The target is a HepT-like domain-containing protein from Anaerolineales. The site lies mostly on its helices, with contributions from neighbouring loops, and the binder is a 119-residue nanobody. All structures and effects described here come from computational prediction rather than measurement, and real binding may differ.

Target sequence: MTGNPHALAARISRHLHDVEQVVHHSEEVNREAIKRDDKIYFEALALNLHSFYLGVERIFEDIARTIDQEIPAGSDWHRLLLQQMASDMPPVRPAIISETTYHCLDEFRRFRHVIRHGYTTHLKIKSVKELATSLHDCFTAVHQDLNNFIEFLHQLAND

Starting nanobody, numbered sequentially rather than by an antibody scheme: EVQLVESGGGVVQPGGSLRLSCAASGSDFSIFLAAWYRQAPGKQRELVALILSDGTTASADSVKGRFTISRVNAKDTVYLQMNSLRPEDTALYYCYMMITRGGREADYWGQGTLVTVSS

The two are predicted to dock like this:
Amino acid sequence: MTGNPHALAARISRHLHDVEQVVHHSEEVNREAIKRDDKIYFEALALNLHSFYLGVERIFEDIARTIDQEIPAGSDWHRLLLQQMASDMPPVRPAIISETTYHCLDEFRRFRHVIRHGYTTHLKIKSVKELATSLHDCFTAVHQDLNNFIEFLHQLAND
Amino acid sequence: EVQLVESGGGVVQPGGSLRLSCAASGSDFSIFLAAWYRQAPGKQRELVALILSDGTTASADSVKGRFTISRVNAKDTVYLQMNSLRPEDTALYYCYMMITRGGREADYWGQGTLVTVSS
């Protein structure tokens, strides 16, 4: 096939480790935010929640480029890329993410607009707290799905 | 690729001042958010201050009135002016940026610059 499946699998693993670190930092910041009455902790949490999505999206772009050889373009490309990862593409590859993973990631994708359009003066702490509550389970789902895809890549390389 | 380079760290006495700078290198990008974080020995990394492309800023209560974040868009550089430094400000200071390049977003970290406030 085109591209080296071992190389892609290695890149996914490396970037997934980086995302995991962002998740751990976010959980620590969330605990501090609960203990403190300083708005800066919620702003730091919002940055980390967004960084989580950027890290996952980076992985999806690599898969789209390397395997699908088609990356969405235009103003709606974030949504289209996420939908592409949730879709089967026979005979090339199975869906990258499950429907559960798609729905949790879509909440983080929507949060992107909050960061870009009203971060410090319009940050809704309630929305940040709600999204942070879902972070661990969402990462767990992404982690499972991407490891399943890594196994698929290893099978491709051996065949 | 974008690289962030911090400078301006050093050793100062309590009550002193330092100015940290962070320059983004590369081409065809825009910085929509920049921030300074710090990590003291045995502590977790914490957000100190941030600045948006429109000049909006926020800072931790522990540094308000003493630290000022600013940016010079023409130089793709972000600064942290630190005044009235205290021993508890001793930390490794990291630059962070959210950058758009070719319609794609990514975030970047600098390597860190050490600030030591010794009595």
């Amino acid at each position: 096939m085109t591209g080296n499946p071992h190389a892609l699998a290695a890149r996914i693993s490396r970037h997934l480790h980086d995302v995991e670190q962002v998740v751990h930092h976010s959980e620590e910041v969330n605990r501090e935010a609960i203990k403190r009455d300083d708005k800066i902790y919620f702003e730091a949490l919002a940055l980390n929640l967004h960084s989580f999505y950027l890290g996952v999206e980076r992985i999806f772009e690599d898969i789209a480029r390397t395997i699908d050889q088609e990356i969405p373009a235009g103003s709606d490309w974030h949504r289209l890329l996420l939908q592409q990862m949730a879709s089967d593409m026979p005979p090339v590859r199975p869906a990258i993410i499950s429907e559960t993973t798609y729905h949790c990631l879509d909440e983080f994708r929507r949060f992107r607009h909050v960061i870009r359009h009203g971060y410090t003066t319009h940050l809704k702490i309630k929305s940040v707290k709600e999204l942070a509550t879902s972070l661990h389970d969402c990462f767990t789902a992404v982690h499972q799905d991407l490891n399943n895809f890594i196994e698929f890549l290893h099978q491709l390389a051996n065949d | 690729e974008v690289q962030l380079v911090e400078s301006g760290g050093g050793v100062v006495q309590p009550g002193g001042s330092l100015r940290l700078s962070c320059a983004a290198s590369g081409s065809d990008f825009s910085i929509f958010l920049a921030a300074w974080y710090r990590q003291a020995p045995g502590k977790q990394r914490e957000l100190v201050a941030l600045i948006l492309s429109d000049g909006t800023t926020a800072s931790a209560d522990s540094v308000k009135g003493r630290f000022t974040i600013s940016r010079v868009n023409a130089k793709d550089t972000v600064y942290l002016q630190m005044n009235s430094l205290r021993p508890e400000d001793t930390a490794l200071y990291y630059c962070y940026m959210m950058i758009t390049r070719g319609g794609r977003e990514a975030d970047y970290w600098g390597q860190g610059t050490l600030v030591t406030v010794s009595s």

At the start, the nanobody's CDR3 spans target His50, Trp77 and Arg116, while CDR1 rests on target Leu47 and Arg116. CDR2 reaches target Thr120, and the framework covers target Ile40 and Glu43.

T56N/A58K gives a predicted gain and becomes the running best. In CDR2, Ala58 only grazes the target, whereas Lys58 forms a salt bridge with target Glu43 and lies against Thr120 and Thr121. Binder residue 56 stays peripheral, so the lysine is the likelier cause, though this variant does not separate the two.

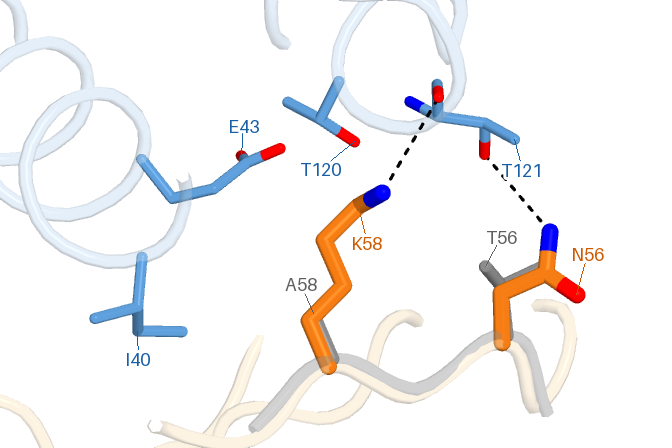
A58K and T56N near target Ile40, Glu43, Thr120 and Thr121, with old side chains in gray, new ones in orange and target residues in blue. Dashes in these pictures mark polar contacts in a single prediction; the text goes by what most predictions agree on, which may be fewer bonds.

With D54N/K58A, the modelled interface deteriorates sharply. Binder residue 54 has no steady contact in either form, while alanine at 58 gives up the salt bridge to target Glu43 and the packing around it, which probably explains the loss.

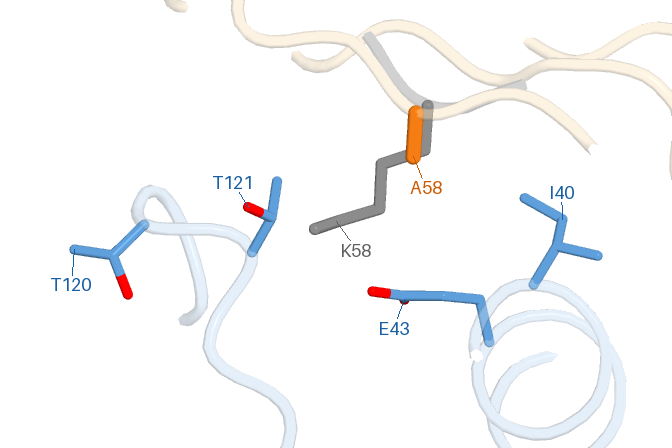
K58A beside target Ile40, Glu43, Thr120 and Thr121.

F32W/T100W reduces predicted binding. In CDR1, Trp32 covers target Ile115 and Arg116 much as phenylalanine does. In CDR3, Trp100 replaces threonine's hydrogen bond to target Arg116 with simple packing, and binder Arg104 loses its bond to the target Pro72 backbone. The extra bulk seems a poor exchange for these polar contacts.

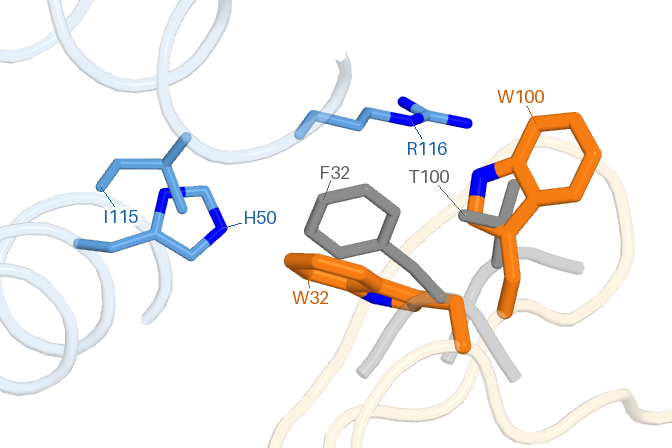
F32W and T100W with target His50, Ile115 and Arg116.

K58L/M98Q/A106L brings a large predicted loss. The nanobody can no longer be placed reliably, so its new contacts are unknown. The variant removes the charge facing target Glu43 and puts a polar amide where CDR3 Met98 meets target Leu47 and His50. Either could hurt, as could the larger side chain at binder position 106.

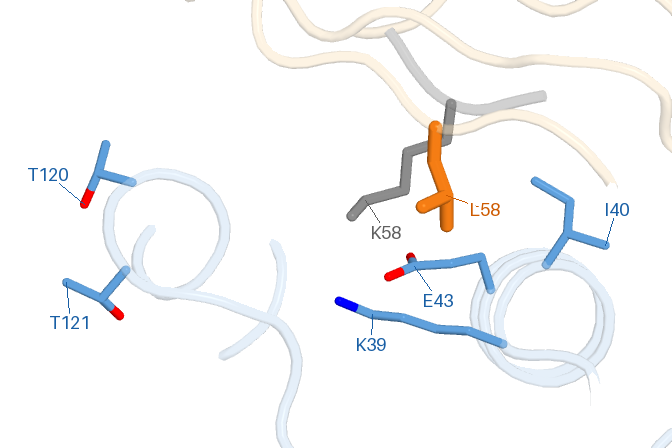
K58L near target Lys39, Ile40, Glu43, Thr120 and Thr121.

L33I leaves predicted binding essentially unchanged and is not kept. The branched CDR1 side chain retains target Leu47 and also reaches Tyr119. Binder Leu52 gains that tyrosine too, and binder Glu105 hydrogen-bonds to target His50, but these additions yield no clear benefit.

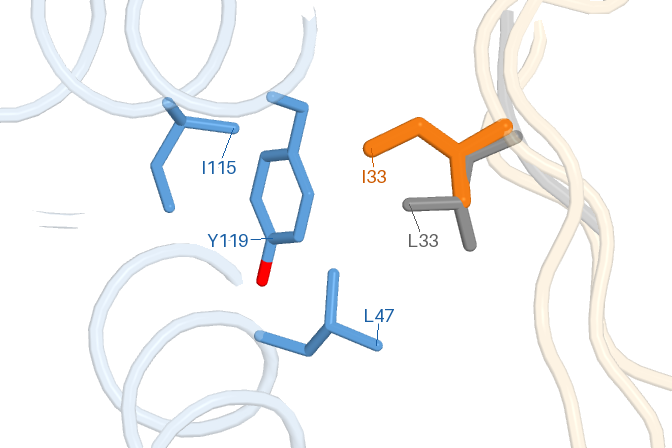
L33I among target Leu47, Ile115 and Tyr119.

Y96M also makes little difference to the modelled interaction, and tyrosine stays. This CDR3 position trades a glancing contact with target Ser51 for one with Leu47, suggesting that it bears little load. Binder Asp107 loses its packing against target Leu54 at no evident cost.

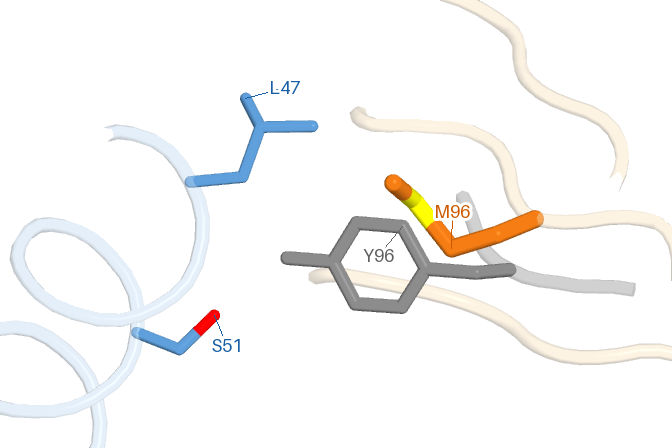
Y96M next to target Leu47 and Ser51.

With L52R the modelled interface improves, giving a new running best. Leu52 in CDR2 rests on target Thr120, whereas arginine forms a salt bridge with target Glu43. Further positive charge near this acid appears to outweigh the lost contact between binder Phe32 and target Ile115.

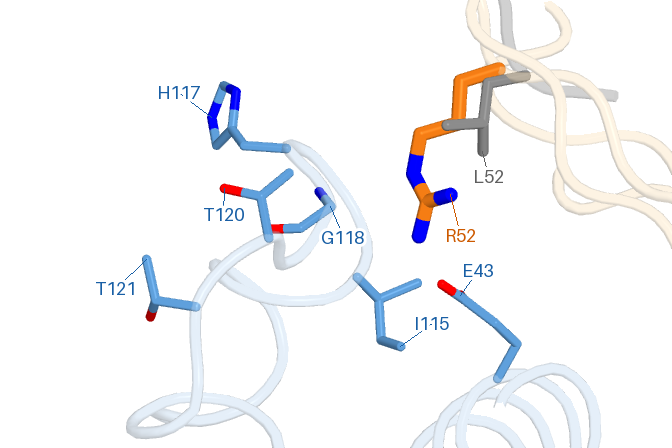
L52R with target Glu43, Ile115, Thr120 and nearby residues.

Predicted binding holds about level with M98L, which is not carried forward. Leucine keeps target His50 but lacks methionine's reach to target Leu47 and Ile115. New hydrogen bonds, from binder Gln44 to target Glu28 and binder Tyr96 to target Ser51, may compensate.

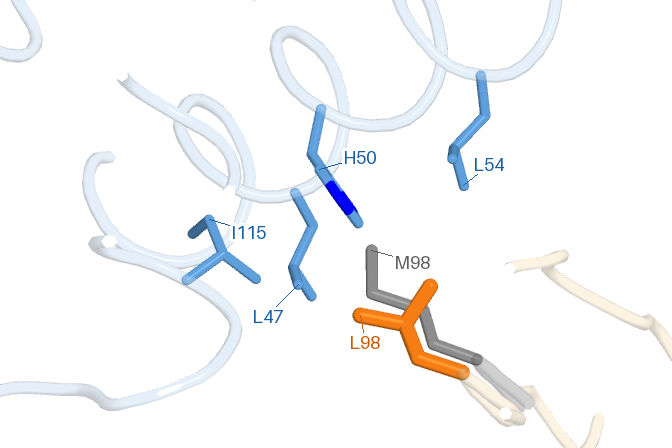
M98L among target Leu47, His50, Leu54 and Ile115.

S59G/Y96Q/R104W makes the modelled interaction much weaker. Binder positions 59 and 96 remain marginal contacts. In CDR3, Trp104 lies against target Glu61, Ile71, Trp77 and Leu81, but forfeits arginine's salt bridge to Glu61 and hydrogen bond to the Pro72 backbone. Binder Met98 also leaves target Ile115. Losing the arginine is a plausible cause, although glycine could also loosen CDR2.

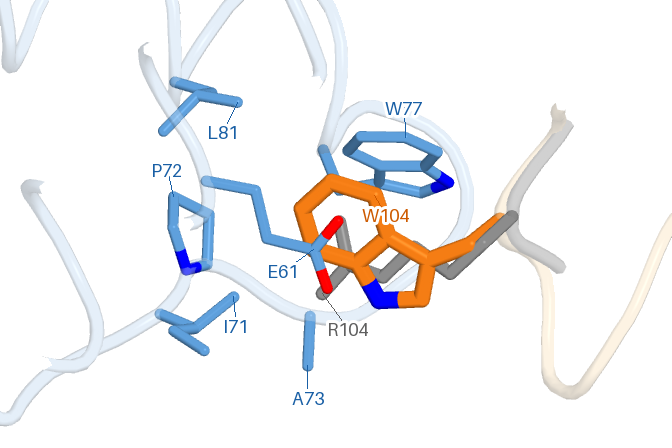
R104W beside target Glu61, Ile71, Pro72, Trp77 and Leu81.

A106D produces no clear predicted gain or loss, so alanine remains. Where Ala106 brushes target Leu54, aspartate forms a salt bridge with target Arg58, as does binder Asp107. The benefit may be offset by the cost of desolvating these charges, or by binder Arg104 losing its bond to target Pro72.

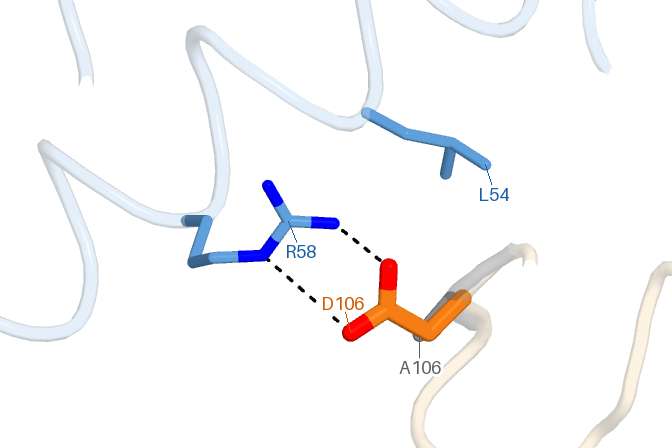
A106D with target Leu54 and Arg58.

L33I/R52A/N56T improves predicted binding, and all three mutations enter the running best. Ile33 adds target Tyr119, Ala52 gives up the salt bridge to target Glu43, and the restored Thr56 skims target Thr120. Elsewhere, binder Leu50, Asp54 and Glu105 settle against target Tyr119, Thr120 and Arg112 respectively, while binder Met98 loses target Ile115 and binder Arg104 its bridge to target Glu61. Since L33I alone is neutral in an earlier background, the gain may reflect a combined repacking, with the small residue at 52 making room.

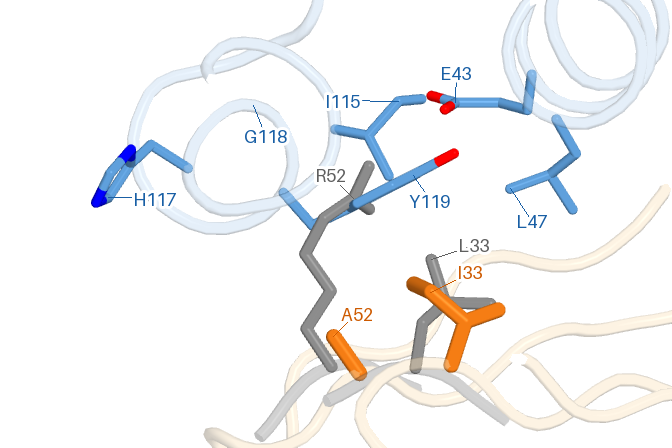
R52A and L33I near target Glu43, Leu47, Ile115 and Tyr119.

A large predicted loss follows D54P. Aspartate at this CDR2 position now lies against target Thr120, and proline loses that contact. In CDR3, Gly103 and Arg104 lose their hydrogen bonds to target Trp77 and Pro72, although the bridge to target Glu61 returns. Proline's restricted backbone may reshape CDR2 and shift how the whole nanobody sits.

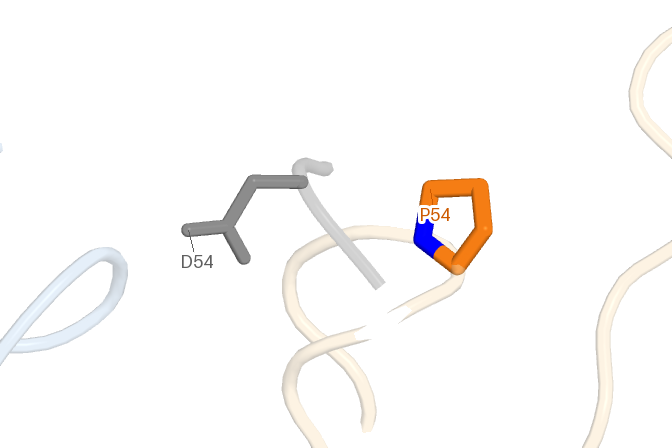
D54P, with the old binder laid onto the new pose and no target residue close enough to draw.

Under T56A/K58M/M98L, predicted binding is greatly reduced. Met58 touches target Ile40, Glu43 and Thr121 but offers the acid no countercharge. Leu98 again loses target Leu47, and binder residue 56 stays peripheral. The earlier tolerance of M98L points toward the missing lysine, without proving it responsible.

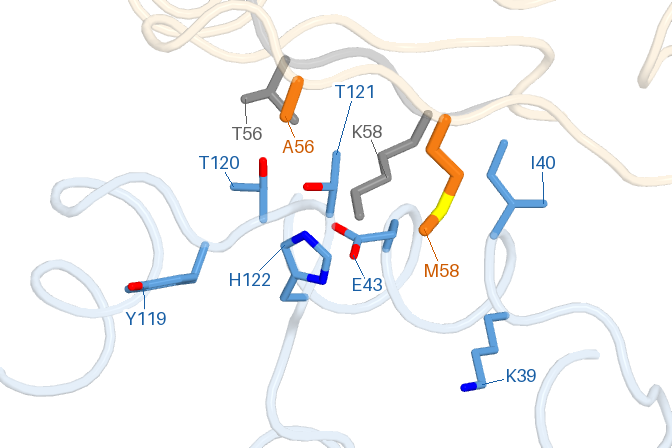
K58M and T56A with target Ile40, Glu43, Thr120, Thr121 and their neighbours.

The modelled interaction gets weaker with F32M. Methionine keeps target Arg116 but not Ile115. Binder Thr100 also loses its hydrogen bond to target Arg116, and binder Met98 its contact with target Leu47. A rigid ring may organize this patch better than a flexible chain.

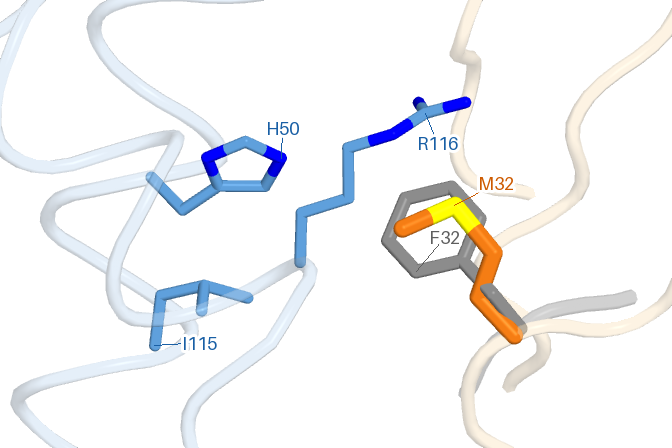
F32M beside target His50, Ile115 and Arg116.

T56I/M98D/A106S causes the modelled interface to deteriorate severely, leaving no dependable binding geometry. Binder Thr56 and Ala106 make only light contact beforehand, whereas Met98 sits against target Leu47 and His50. Placing a charge on that largely nonpolar patch is the likeliest problem, though the mutation is not tested alone.

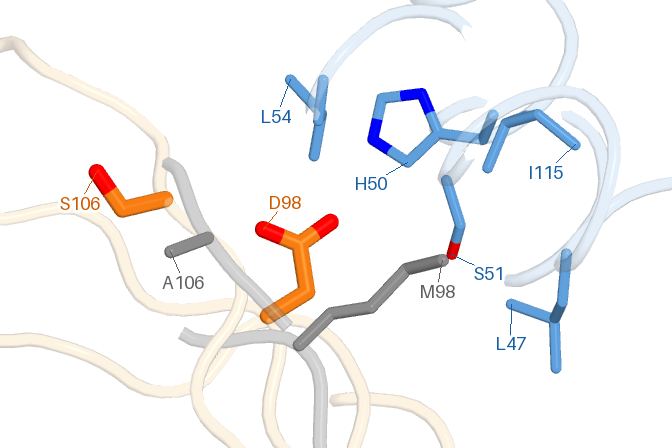
M98D and A106S near target Leu47, His50, Ser51, Leu54 and Ile115.

E105F results in a large predicted loss, and the nanobody's placement again becomes uncertain. Glu105 in CDR3 forms salt bridges with target Arg112 and Arg116 and a hydrogen bond with His50. Phenylalanine can supply none of these, which suggests that this basic patch needs an acidic partner.

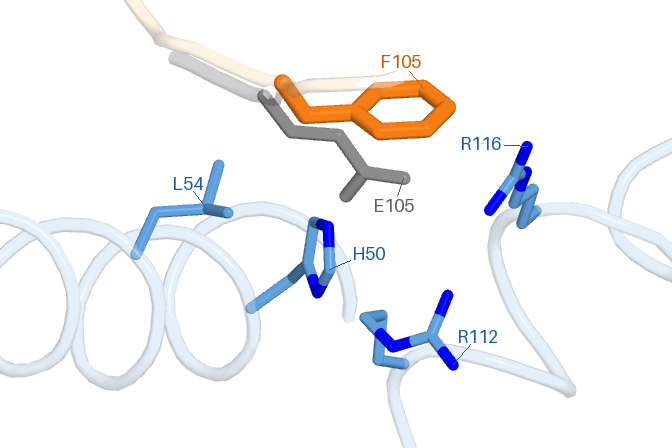
E105F among target His50, Leu54, Arg112 and Arg116.

With K58Y, the modelled interaction becomes far weaker. Tyrosine still lies against target Glu43 and adds packing and a backbone hydrogen bond at target Thr120, but binder Asp54 and Glu105 lose their packing on target Thr120 and Arg112. As with the other replacements of Lys58, added bulk or contact does not appear to substitute for positive charge.

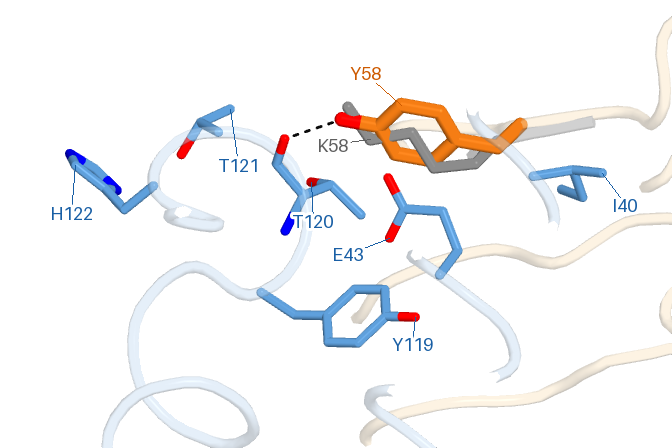
K58Y with target Ile40, Glu43, Tyr119, Thr120, Thr121 and His122.

The best design overall is the one reached with L33I/R52A/N56T. It differs from the start by L33I/L52A/A58K, its predicted binding is greatly improved over that starting point, and its interface is modelled with confidence.

Final sequence: EVQLVESGGGVVQPGGSLRLSCAASGSDFSIFIAAWYRQAPGKQRELVALIASDGTTKSADSVKGRFTISRVNAKDTVYLQMNSLRPEDTALYYCYMMITRGGREADYWGQGTLVTVSS

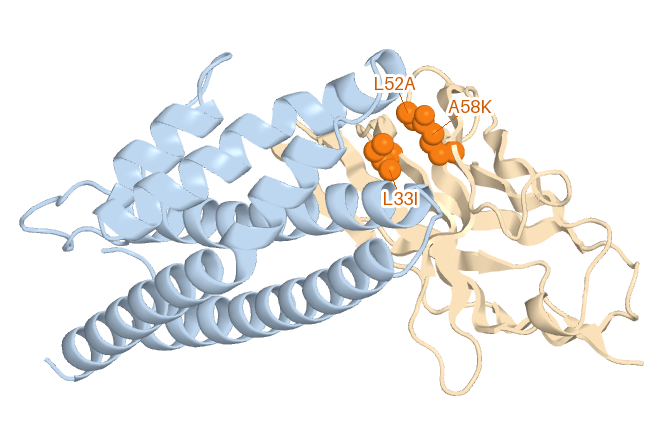
The final complex, with the target in pale blue, the binder in pale orange and side chains that differ from the start as orange spheres.

The predictions favor a binder that matches this target's charges, with lysine at 58 facing target Glu43 and glutamate at 105 facing target His50, Arg112 and Arg116. They also favor nonpolar packing: phenylalanine at 32 on target Ile115 and Arg116, methionine or leucine at 98 on target His50, and isoleucine at 33 on target Leu47 and Tyr119, in combination with alanine at 52. Binder Thr100, Gly103 and Arg104 appear worth keeping for their hydrogen bonds. The predictions disfavor uncharged residues at 58, phenylalanine at 105 and proline at 54, and, on the weaker evidence of combined mutations, polar residues at 98 and tryptophan at 100 or 104. An extra salt bridge or packing contact is worth judging by its effect on the whole modelled interface, since it does not reliably bring a predicted gain.